# Reading the interface between a minibinder and flavodoxin

The target is flavodoxin, a small flavin-binding electron carrier. The site is built around a loop tryptophan and a glycine-rich loop, with tyrosines on one flank and helices bearing lysine and arginine nearby. The binder is a 66-residue miniprotein with three helices.

Target sequence: MAKVLIAYYSRKGQNYWNGSIKNLAKGNTEVVAEMIQKAVGGDLFEIETVKEYPVDYTECTEVAKEELRAKARPELKAYPESMDEYDVIFLGYPCWWGTMPMGVYTFLEHFNFSGKKIVPFCTHEGSRMGGSVNQIKKTAPGAVVPEGLPVHGAEAAEAEDEVAAWAKKSLSAEAGEAGFIKRTLHLG

Starting binder: DEDEEEEDLRELMEAAAEFLEAMDENPDFDEETERAMERLREALERLNINPDQAFHILYRYQRRNR

This is the structural model for those sequences.
């Protein structure tokens, strides 16, 4: 049985929510991460930056923009003790400026994911995955990175059946398999 | 007025689309991506909206294939 890590970054408090700013007691990405764990088991790990983002939503978007512009790697409060035991990593994050928050890059750069499967899930209000899958592939070379699951943030609490089905399929040897694609495509 | 708002909205959608394409194609956040981000920032300011609203608008527009 594949050993599973569910690693995620999630913003609580002020978030854009279906047309307005809402103060969330639990961030949307955390909600989805917990649904994944309920469906397939595995260890939950919350990615947390040492430096807190502003409580104000607009201020947070500006800090996130500057971090992206600067190619920042914010320091994290903690890491899993080891990545060696995990074969599959569900990686969750909100879509910030078309990509993952910079702290997720810090997390990915800390370990060697070669030979592992990184299964992304991204909470968004319209950007879907953005460019995040390509960013994961570049930041974690050698990992198998399927297309992942975009989850509309305002709908996250109602997505349990979809998330569960997707998570179970992602653990299947045939879900997103490069070998299956080769058998069905005329690769040149 | 409505004509100005339509022009601002069209610029917003173009800026948002350009930015997302740049992010997808240029994983190292190069100068072209920075230019696209600044274009999007200016469009956001004109309409007094946030990035999530812009991407939401773009998503609906692209689905209509206008």
């Amino acid at each position: 049985m594949a050993k599973v890590l569910i690693a995620y970054y999630s913003r609580k408090g002020q978030n854009y929510w279906n047309g307005s700013i809402k103060n969330l007691a639990k961030g949307n990405t955390e909600v989805v991460a917990e649904m994944i764990q309920k469906a397939v088991g595995g260890d939950l790990f919350e990615i947390e930056t040492v430096k807190e983002y502003p409580v104000d939503y607009t201020e947070c978007t500006e800090v996130a923009k500057e971090e992206l512009r600067a190619k920042a790697r914010p320091e994290l409060k903690a890491y899993p003790e080891s990545m060696d035991e995990y074969d599959v990593i569900f990686l969750g994050y909100p879509c910030w400026w078309g990509t993952m928050p910079m702290g997720v890059y810090t997390f990915l750069e800390h370990f060697n994911f070669s030979g592992k499967k990184i299964v992304p899930f991204c909470t968004h209000e319209g950007s879907r995955m953005g460019g995040s899958v390509n960013q994961i592939k570049k930041t974690a070379p050698g990992a198998v990175v399927p297309e992942g699951l975009p989850v509309h943030g305002a709908e996250a609490a109602e997505a349990e059946d979809e998330v569960a089905a997707w998570a179970k399929k992602s653990l299947s040897a045939e879900a997103g398999e490069a070998g299956f694609i080769k058998r069905t495509l005329h690769l040149g | 007025d409505e004509d100005e708002e339509e022009e601002d909205l069209r610029e917003l959608m173009e800026a948002a689309a350009e930015f997302l394409e740049a992010m997808d194609e240029n994983p190292d956040f190069d100068e072209e991506t920075e230019r696209a981000m600044e274009r999007l920032r200016e469009a956001l300011e004109r309409l007094n909206i946030n990035p999530d609203q812009a991407f939401h608008i773009l998503y609906r527009y692209q689905r209509r294939n206008r």

All structures here are computed rather than measured, so read every effect on binding as a prediction.

In the starting model, the binder's Phe19, Met37, Leu40 and Pro51 gather around the target's Trp97. The binder's third helix runs past the target's Tyr16 and Gly126, while its Asp28 and Glu34 pair with the target's Lys138 and Arg69. Each trial makes one or more swaps in the running best, initially this design, and is compared with it.

## The Leu68–Arg69 flank and the third helix

Trial 1 is M23N, and in silico its affinity is on par with the running best. Met23, in the binder's first helix, rests against the target's Leu68 and Thr99. The shorter, polar asparagine only grazes the target's Arg128, and the binder sits differently. With the pose changed, the tie says little about what the original pocket prefers, and the swap is not kept.

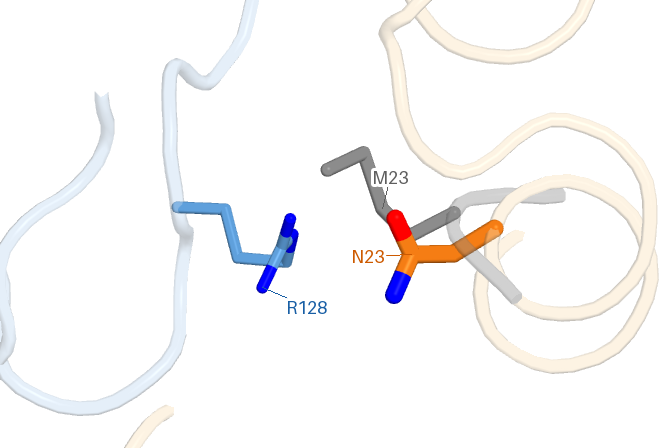
M23N near the target's Arg128, with the old binder laid onto the new pose, the old side chain gray, the new one orange and target residues blue. These views use one predicted model apiece and draw its polar contacts as dashes; the description keeps to bonds found in a majority of the models.

Trial 2 combines E34K and F55E, a large predicted setback for binding. Glu34, in the binder's second helix, forms a salt bridge with the target's Arg69, and Phe55, in the third, lies on the target's Gly126 and Ser127. The variant cannot be placed reliably. Lysine facing arginine and a carboxylate replacing a flat ring are both plausible causes, and both are dropped.

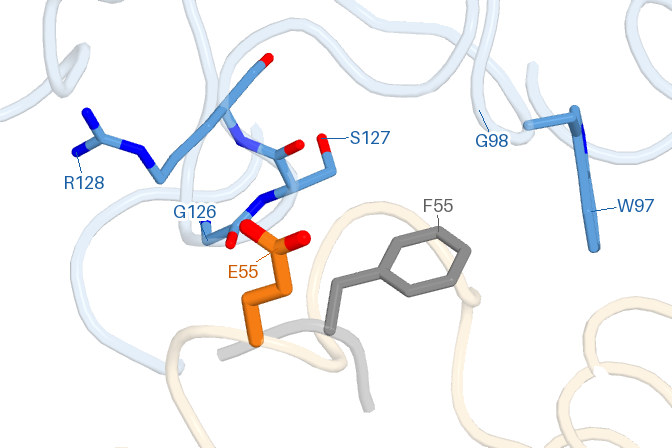
F55E with the target's Trp97, Gly98, Gly126, Ser127 and Arg128.

Trial 3 makes Q53N, which would probably compromise binding severely. Gln53, in the binder's third helix, leans on the target's Tyr16, whereas the asparagine variant finds no convincing pose. Asparagine is a poorer helix former, but the contacts don't explain so large an effect. The swap is discarded.

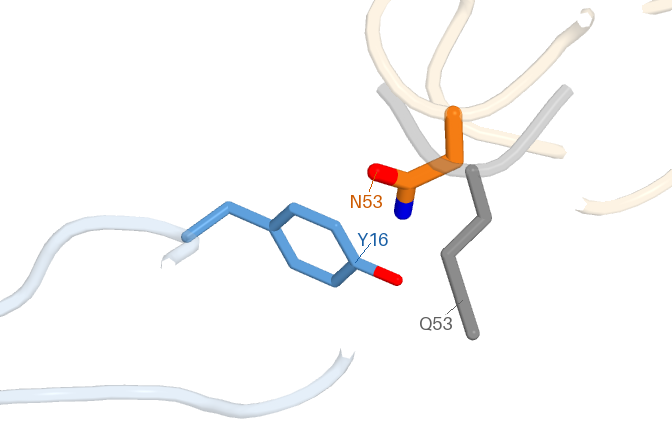
Q53N beside the target's Tyr16.

For trial 4, E34N, the computed call is essentially unchanged binding. The binder gives up its salt bridge to the target's Arg69, which asparagine only brushes, and the binder's Met37 picks up contact with that arginine. The bridge therefore looks dispensable, perhaps because it is exposed to water. Glu34 stays.

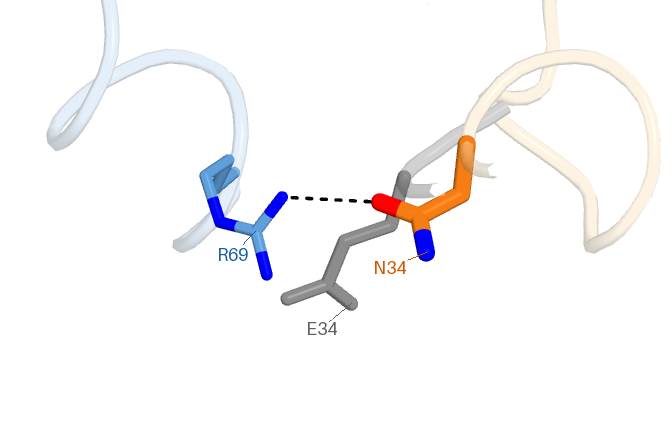
E34N beside the target's Arg69.

In trial 5, under P27T and H56K, predicted affinity hardly moves. In the binder's first loop, threonine keeps proline's contact with the target's Lys138, while the backbone hydrogen bond to the target's Gln135 passes to the binder's Asn26. In the third helix, His56 skims the target's Glu125, Gly126 and His152, and lysine instead hydrogen-bonds to the target's Asn18. Neither swap is carried forward.

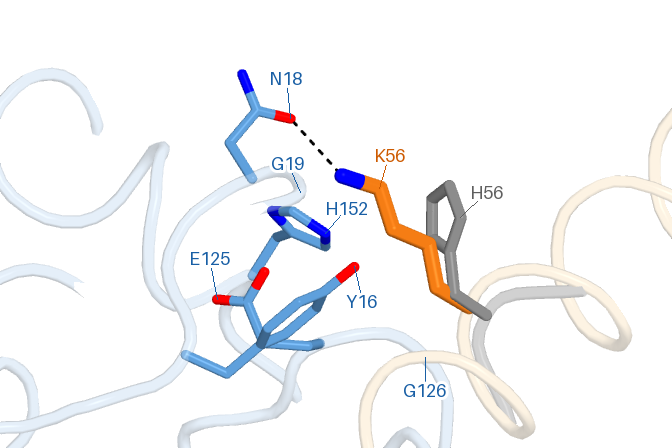
H56K among the target's Tyr16, Asn18, Glu125, Gly126 and His152.

## Around Tyr16 and Tyr57

Trial 6 pairs D52N with F55L, and modelled affinity falls far below the running best. The binder's Asp52, early in the third helix, touches the target's Tyr16 and Glu125 and hydrogen-bonds to its Tyr57. Asparagine removes the charge from that acceptor, while leucine removes the ring lying over the target's Gly126. No dependable pose remains, and either swap could be responsible. Both are dropped.

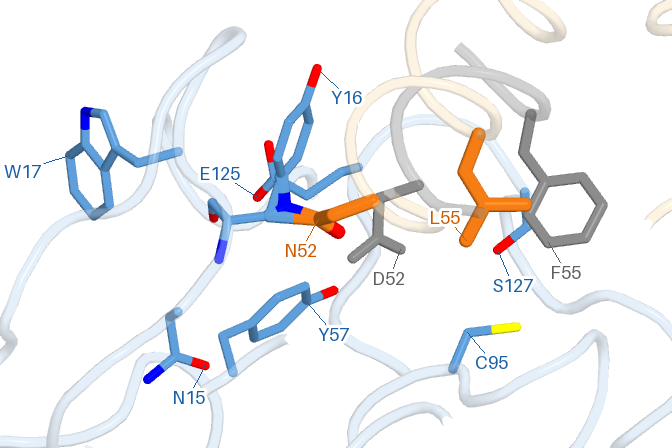
D52N and F55L with the target's Tyr16, Tyr57, Glu125 and Ser127.

Trial 7 introduces N50P and Y59D, a predicted setback. Asn50, in the loop before the binder's third helix, touches the target's Tyr16 and hydrogen-bonds to its Tyr57, and the binder's Tyr59 covers the target's Gly126. Proline cannot make that side-chain bond and restricts the backbone, while aspartate has little reach. The variant's placement is too uncertain to say more, and it is set aside.

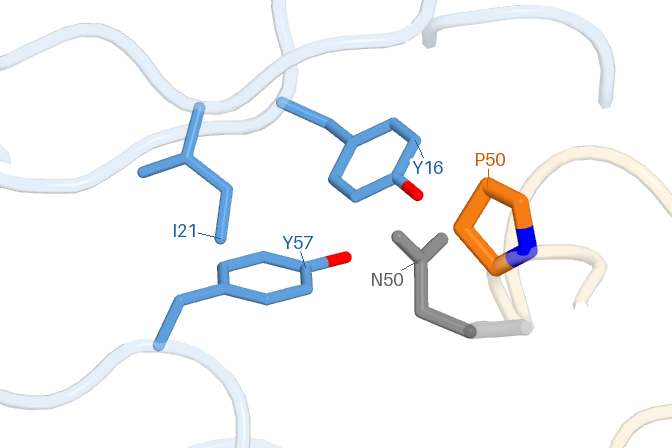
N50P near the target's Tyr16, Ile21 and Tyr57.

Trial 8 is P51I, which would probably improve binding. At the start of the binder's third helix, both proline and isoleucine sit against the target's Trp97. The larger aliphatic side chain likely fits the indole's surroundings more fully. Elsewhere, the binder's Met37 replaces its Glu34 in nestling against the target's Arg69. This variant becomes the running best.

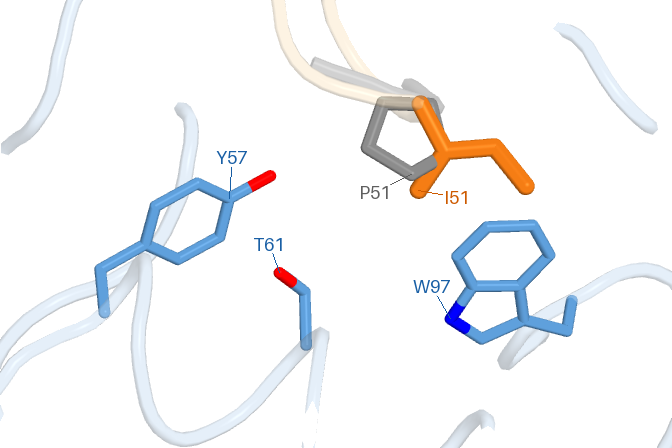
P51I with the target's Tyr57, Thr61 and Trp97.

For trial 9, Q53G, the computed call is improved binding. Glycine retains only faint contact with the target's Tyr16, but the binder's Ile51 now reaches the target's Thr61, and its His56 meets the target's Gly19. The binder's Arg41 also eases away from the like-charged Lys65 of the target, though the binder's Asn50 loses its hydrogen bond to the target's Tyr57.

Removing the side chain may let the helix settle better. Since glycine is an even poorer helix former than asparagine, helix propensity alone seems unlikely to explain trial 3, although that trial still had Pro51. Gly53 is kept.

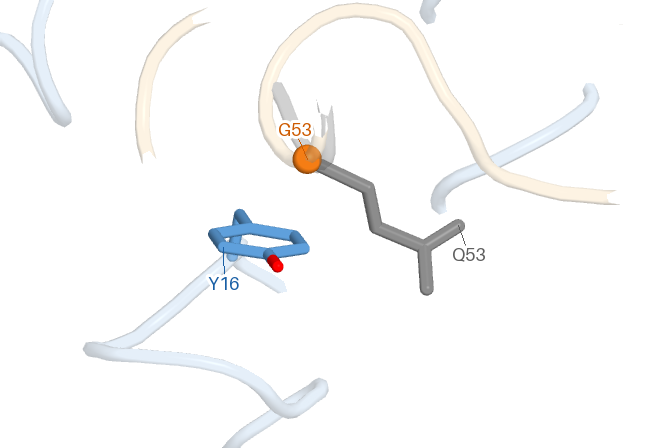
Q53G beside the target's Tyr16.

## Lys65, Trp97 and the Gly126 loop

In trial 10, under E21R, N26R, R41D and H56A together, predicted affinity rises. Binder position 21, in the first helix, has no lasting target contact before or after, and the new loop residue Arg26 just grazes the target's Gln135. In the second helix, Asp41 forms a salt bridge with the target's Lys65, where arginine offered a like charge.

Ala56 keeps histidine's contact with the target's Tyr16 but gives up those with Asn18 and Gly19, along with a backbone hydrogen bond to the target's Glu125. The binder's Asn50 regains its bond to the target's Tyr57. The charge reversal at 41 is an appealing explanation, but nothing isolates it. All four swaps go forward.

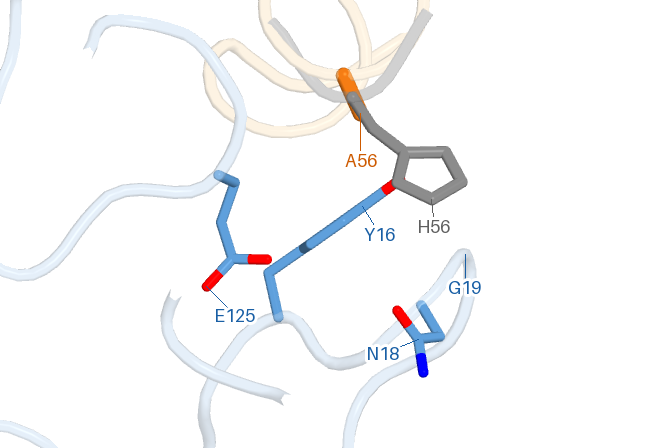
H56A with the target's Tyr16, Asn18, Gly19 and Glu125.

Trial 11 is L40A, and in silico affinity drops sharply. Leu40, in the binder's second helix, now touches the target's Trp97 only lightly. Alanine makes no consistent contact, and the binder's Ile51 loses the target's Thr61. Leucine may matter mainly by bracing the binder's own core behind the interface, so it stays.

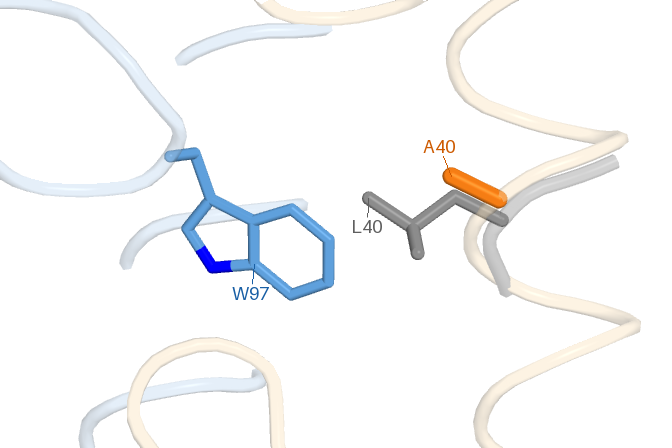
L40A near the target's Trp97.

Trial 12, F55K, is expected to be a large setback. Lysine leaves the target's Gly126 and Ser127 for its Tyr16 and a hydrogen bond to its Tyr57. The disturbance spreads: the binder's Met23 loses the target's Gly98, Met37 loses Trp97, and Pro27 loses its backbone bond to Gln135. Glycine leaves the target's backbone open to a flat ring, so Phe55 probably seats the whole binder. It is retained.

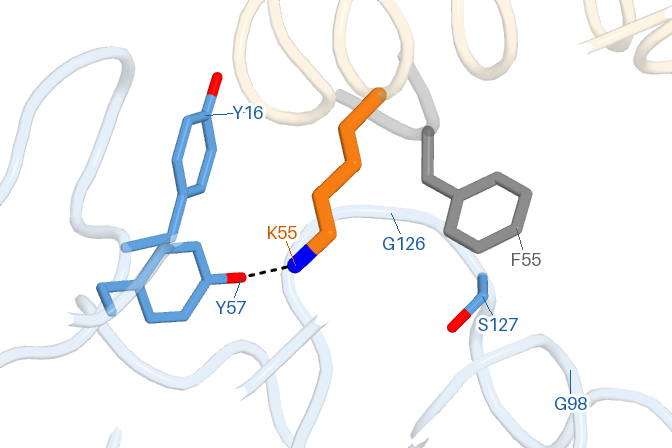
F55K with the target's Tyr16, Tyr57, Gly98, Gly126 and Ser127.

Trial 13 makes L44R and Y59E, which together would probably improve binding. Tyr59 lies against the target's Gly126 and His152, and glutamate keeps the first contact while hydrogen-bonding to the histidine. In the binder's second helix, Arg44 trades leucine's slight contact with the target's Trp97 for a position near its like-charged Lys65.

The binder's Asp41 also fits less closely against that lysine, and its Asn50 and Asp52 loosen their hold on the target's Tyr57. These mixed changes don't clearly explain the gain, but both swaps join the running best.

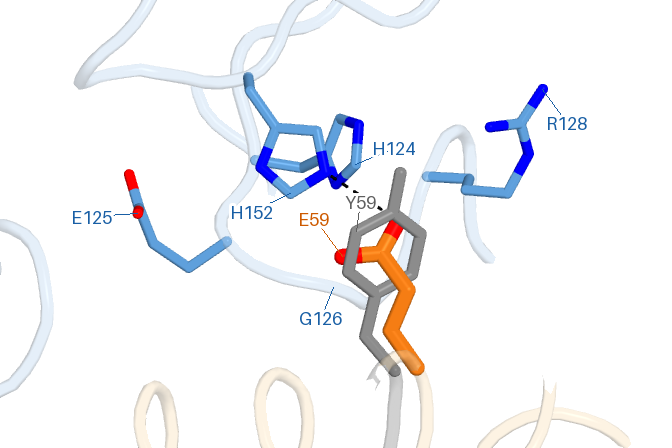
Y59E with the target's His124, Glu125, Gly126, Arg128 and His152.

## The binder's loops and the His152 edge

For trial 14, F29Y with A56S, the computed call is little change. In the binder's first loop, tyrosine rests on the target's Leu68 and Arg69 just as phenylalanine does. Ser56 sits a little more firmly on the target's Tyr16, while the binder's Met37 loses the target's Arg69. The added hydroxyls seem tolerated as a pair, and neither is adopted.

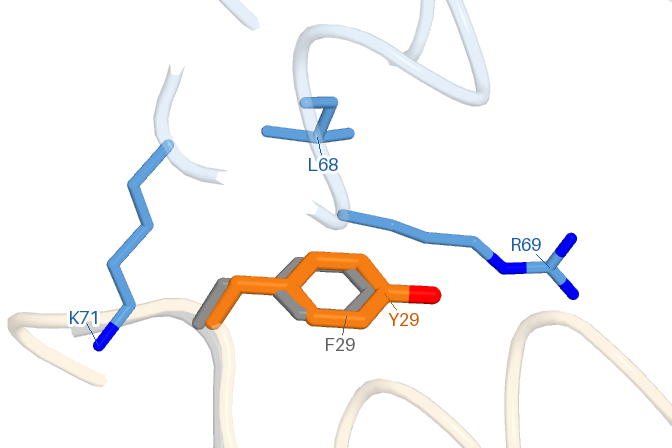
F29Y beside the target's Leu68, Arg69 and Lys71.

In trial 15, under D28E, R44F, N50R and E59R, predicted affinity plunges. The swaps lengthen the binder's partner for the target's Lys138, put a ring near its Lys65, and bring bulky cations to its Tyr16–Tyr57 pair and His152. The model yields no trustworthy arrangement. Crowding at binder position 50 is one possibility, but the effects cannot be separated, and all four are dropped.

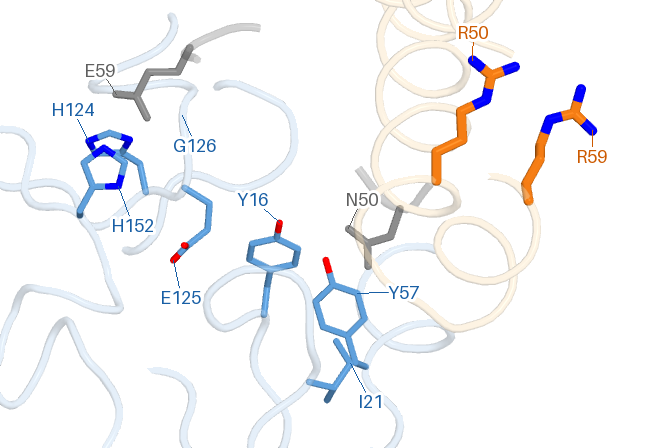
E59R and N50R, with the variant laid onto the earlier design's pose, near the target's Tyr16, Tyr57, Gly126 and His152.

Trial 16 is R26K, with modelled affinity level with the running best. Both cations only skim the target's Gln135 from the binder's first loop, so there is little for the exchange to alter. Arg26 stays.

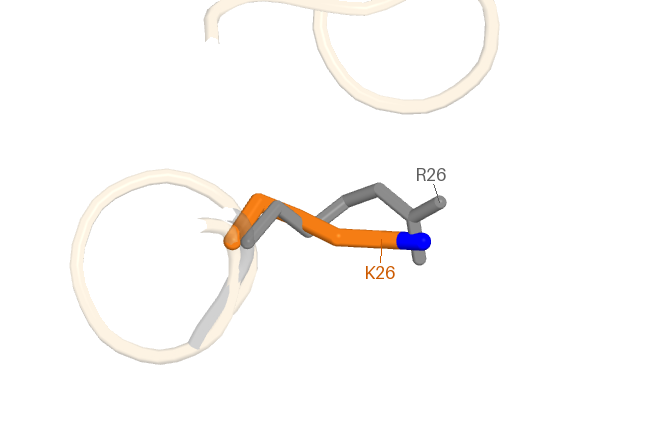
R26K, with no target residue close enough to be drawn.

Trial 17, E59Q, is a neutral change for predicted binding. Glutamine stays on the target's Gly126 but loses the hydrogen bond to its His152, while the binder's Glu34 closes up against the target's Arg69. Neither that bond nor the negative charge appears essential, which cautions against crediting them for trial 13. Glu59 remains.

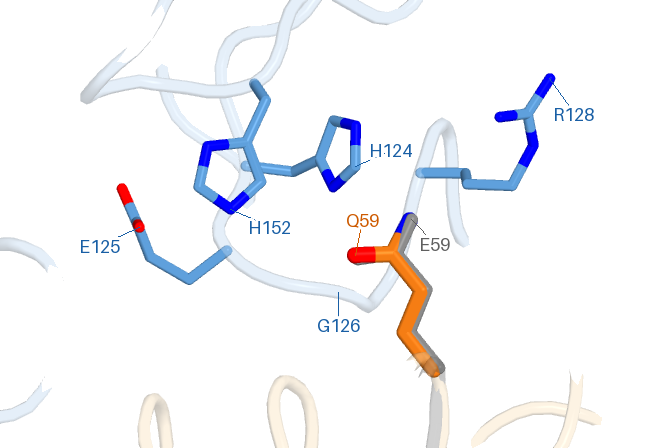
E59Q with the target's His124, Glu125, Gly126, Arg128 and His152.

Trial 18 makes R26G and F55I, which would probably compromise binding. Gly26 still grazes the target's Gln135, and Ile55 still covers its Gly126 and Ser127. However, the binder's Asp24 loses a hydrogen bond to the target's Asn134, and its Asn50 slips off the target's Tyr16. A branched side chain may replace the ring poorly, or glycine may loosen the loop. Neither is kept.

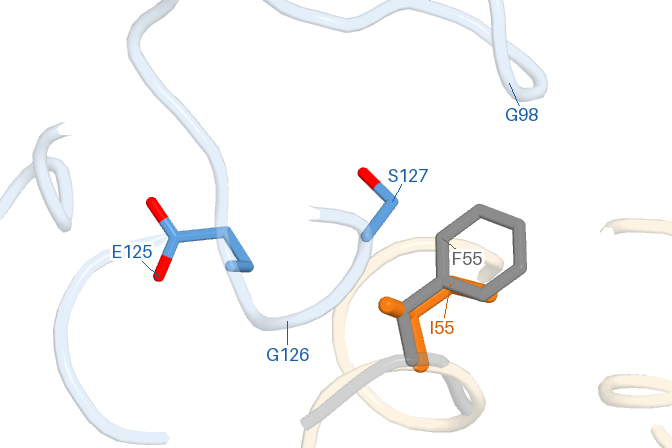
F55I with the target's Gly98, Glu125, Gly126 and Ser127.

## The assembled interface

The overall best is the design from trial 13, carrying E21R, N26R, R41D, L44R, P51I, Q53G, H56A and Y59E. It is predicted to bind far better than the start, with a confidently modelled interface.

Final binder: DEDEEEEDLRELMEAAAEFLRAMDERPDFDEETERAMERLDEARERLNINIDGAFAILERYQRRNR

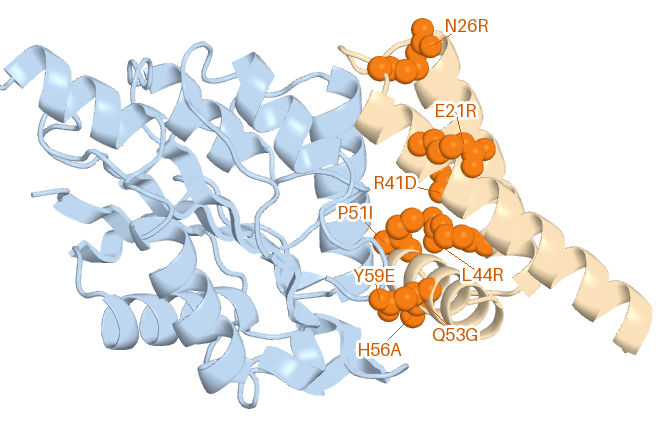
The whole final complex, with the target pale blue, the binder pale orange and side chains that differ from the start as orange spheres.

The predictions favor a hydrophobic collar around the target's Trp97, formed by the binder's Phe19, Met37 and Ile51 and probably braced by Leu40. They also favor the binder's Phe55 over the target's Gly126 and Ser127. Every variant replacing that ring fares worse, though only lysine was tried alone. Beside the target's Tyr16, glycine is the preferred residue tried at binder position 53.

Around this center, the favored model keeps the binder's Asn50 and Asp52 at the target's tyrosines, with Met23 and an aromatic residue at 29 against the target's Leu68. Acidic binder residues at 28, 34 and 41 face the target's Lys138, Arg69 and Lys65. There is some latitude at the rim, where the binder accepts asparagine at 34, lysine at 26 or glutamine at 59 with little predicted change.

The clearest things to avoid in the binder, on these predictions, are trimming Leu40 to alanine, putting a charge in place of Phe55, and asparagine at 53. Replacing Asn50 or Asp52 also calls for caution, although those losses came only in combination with other swaps.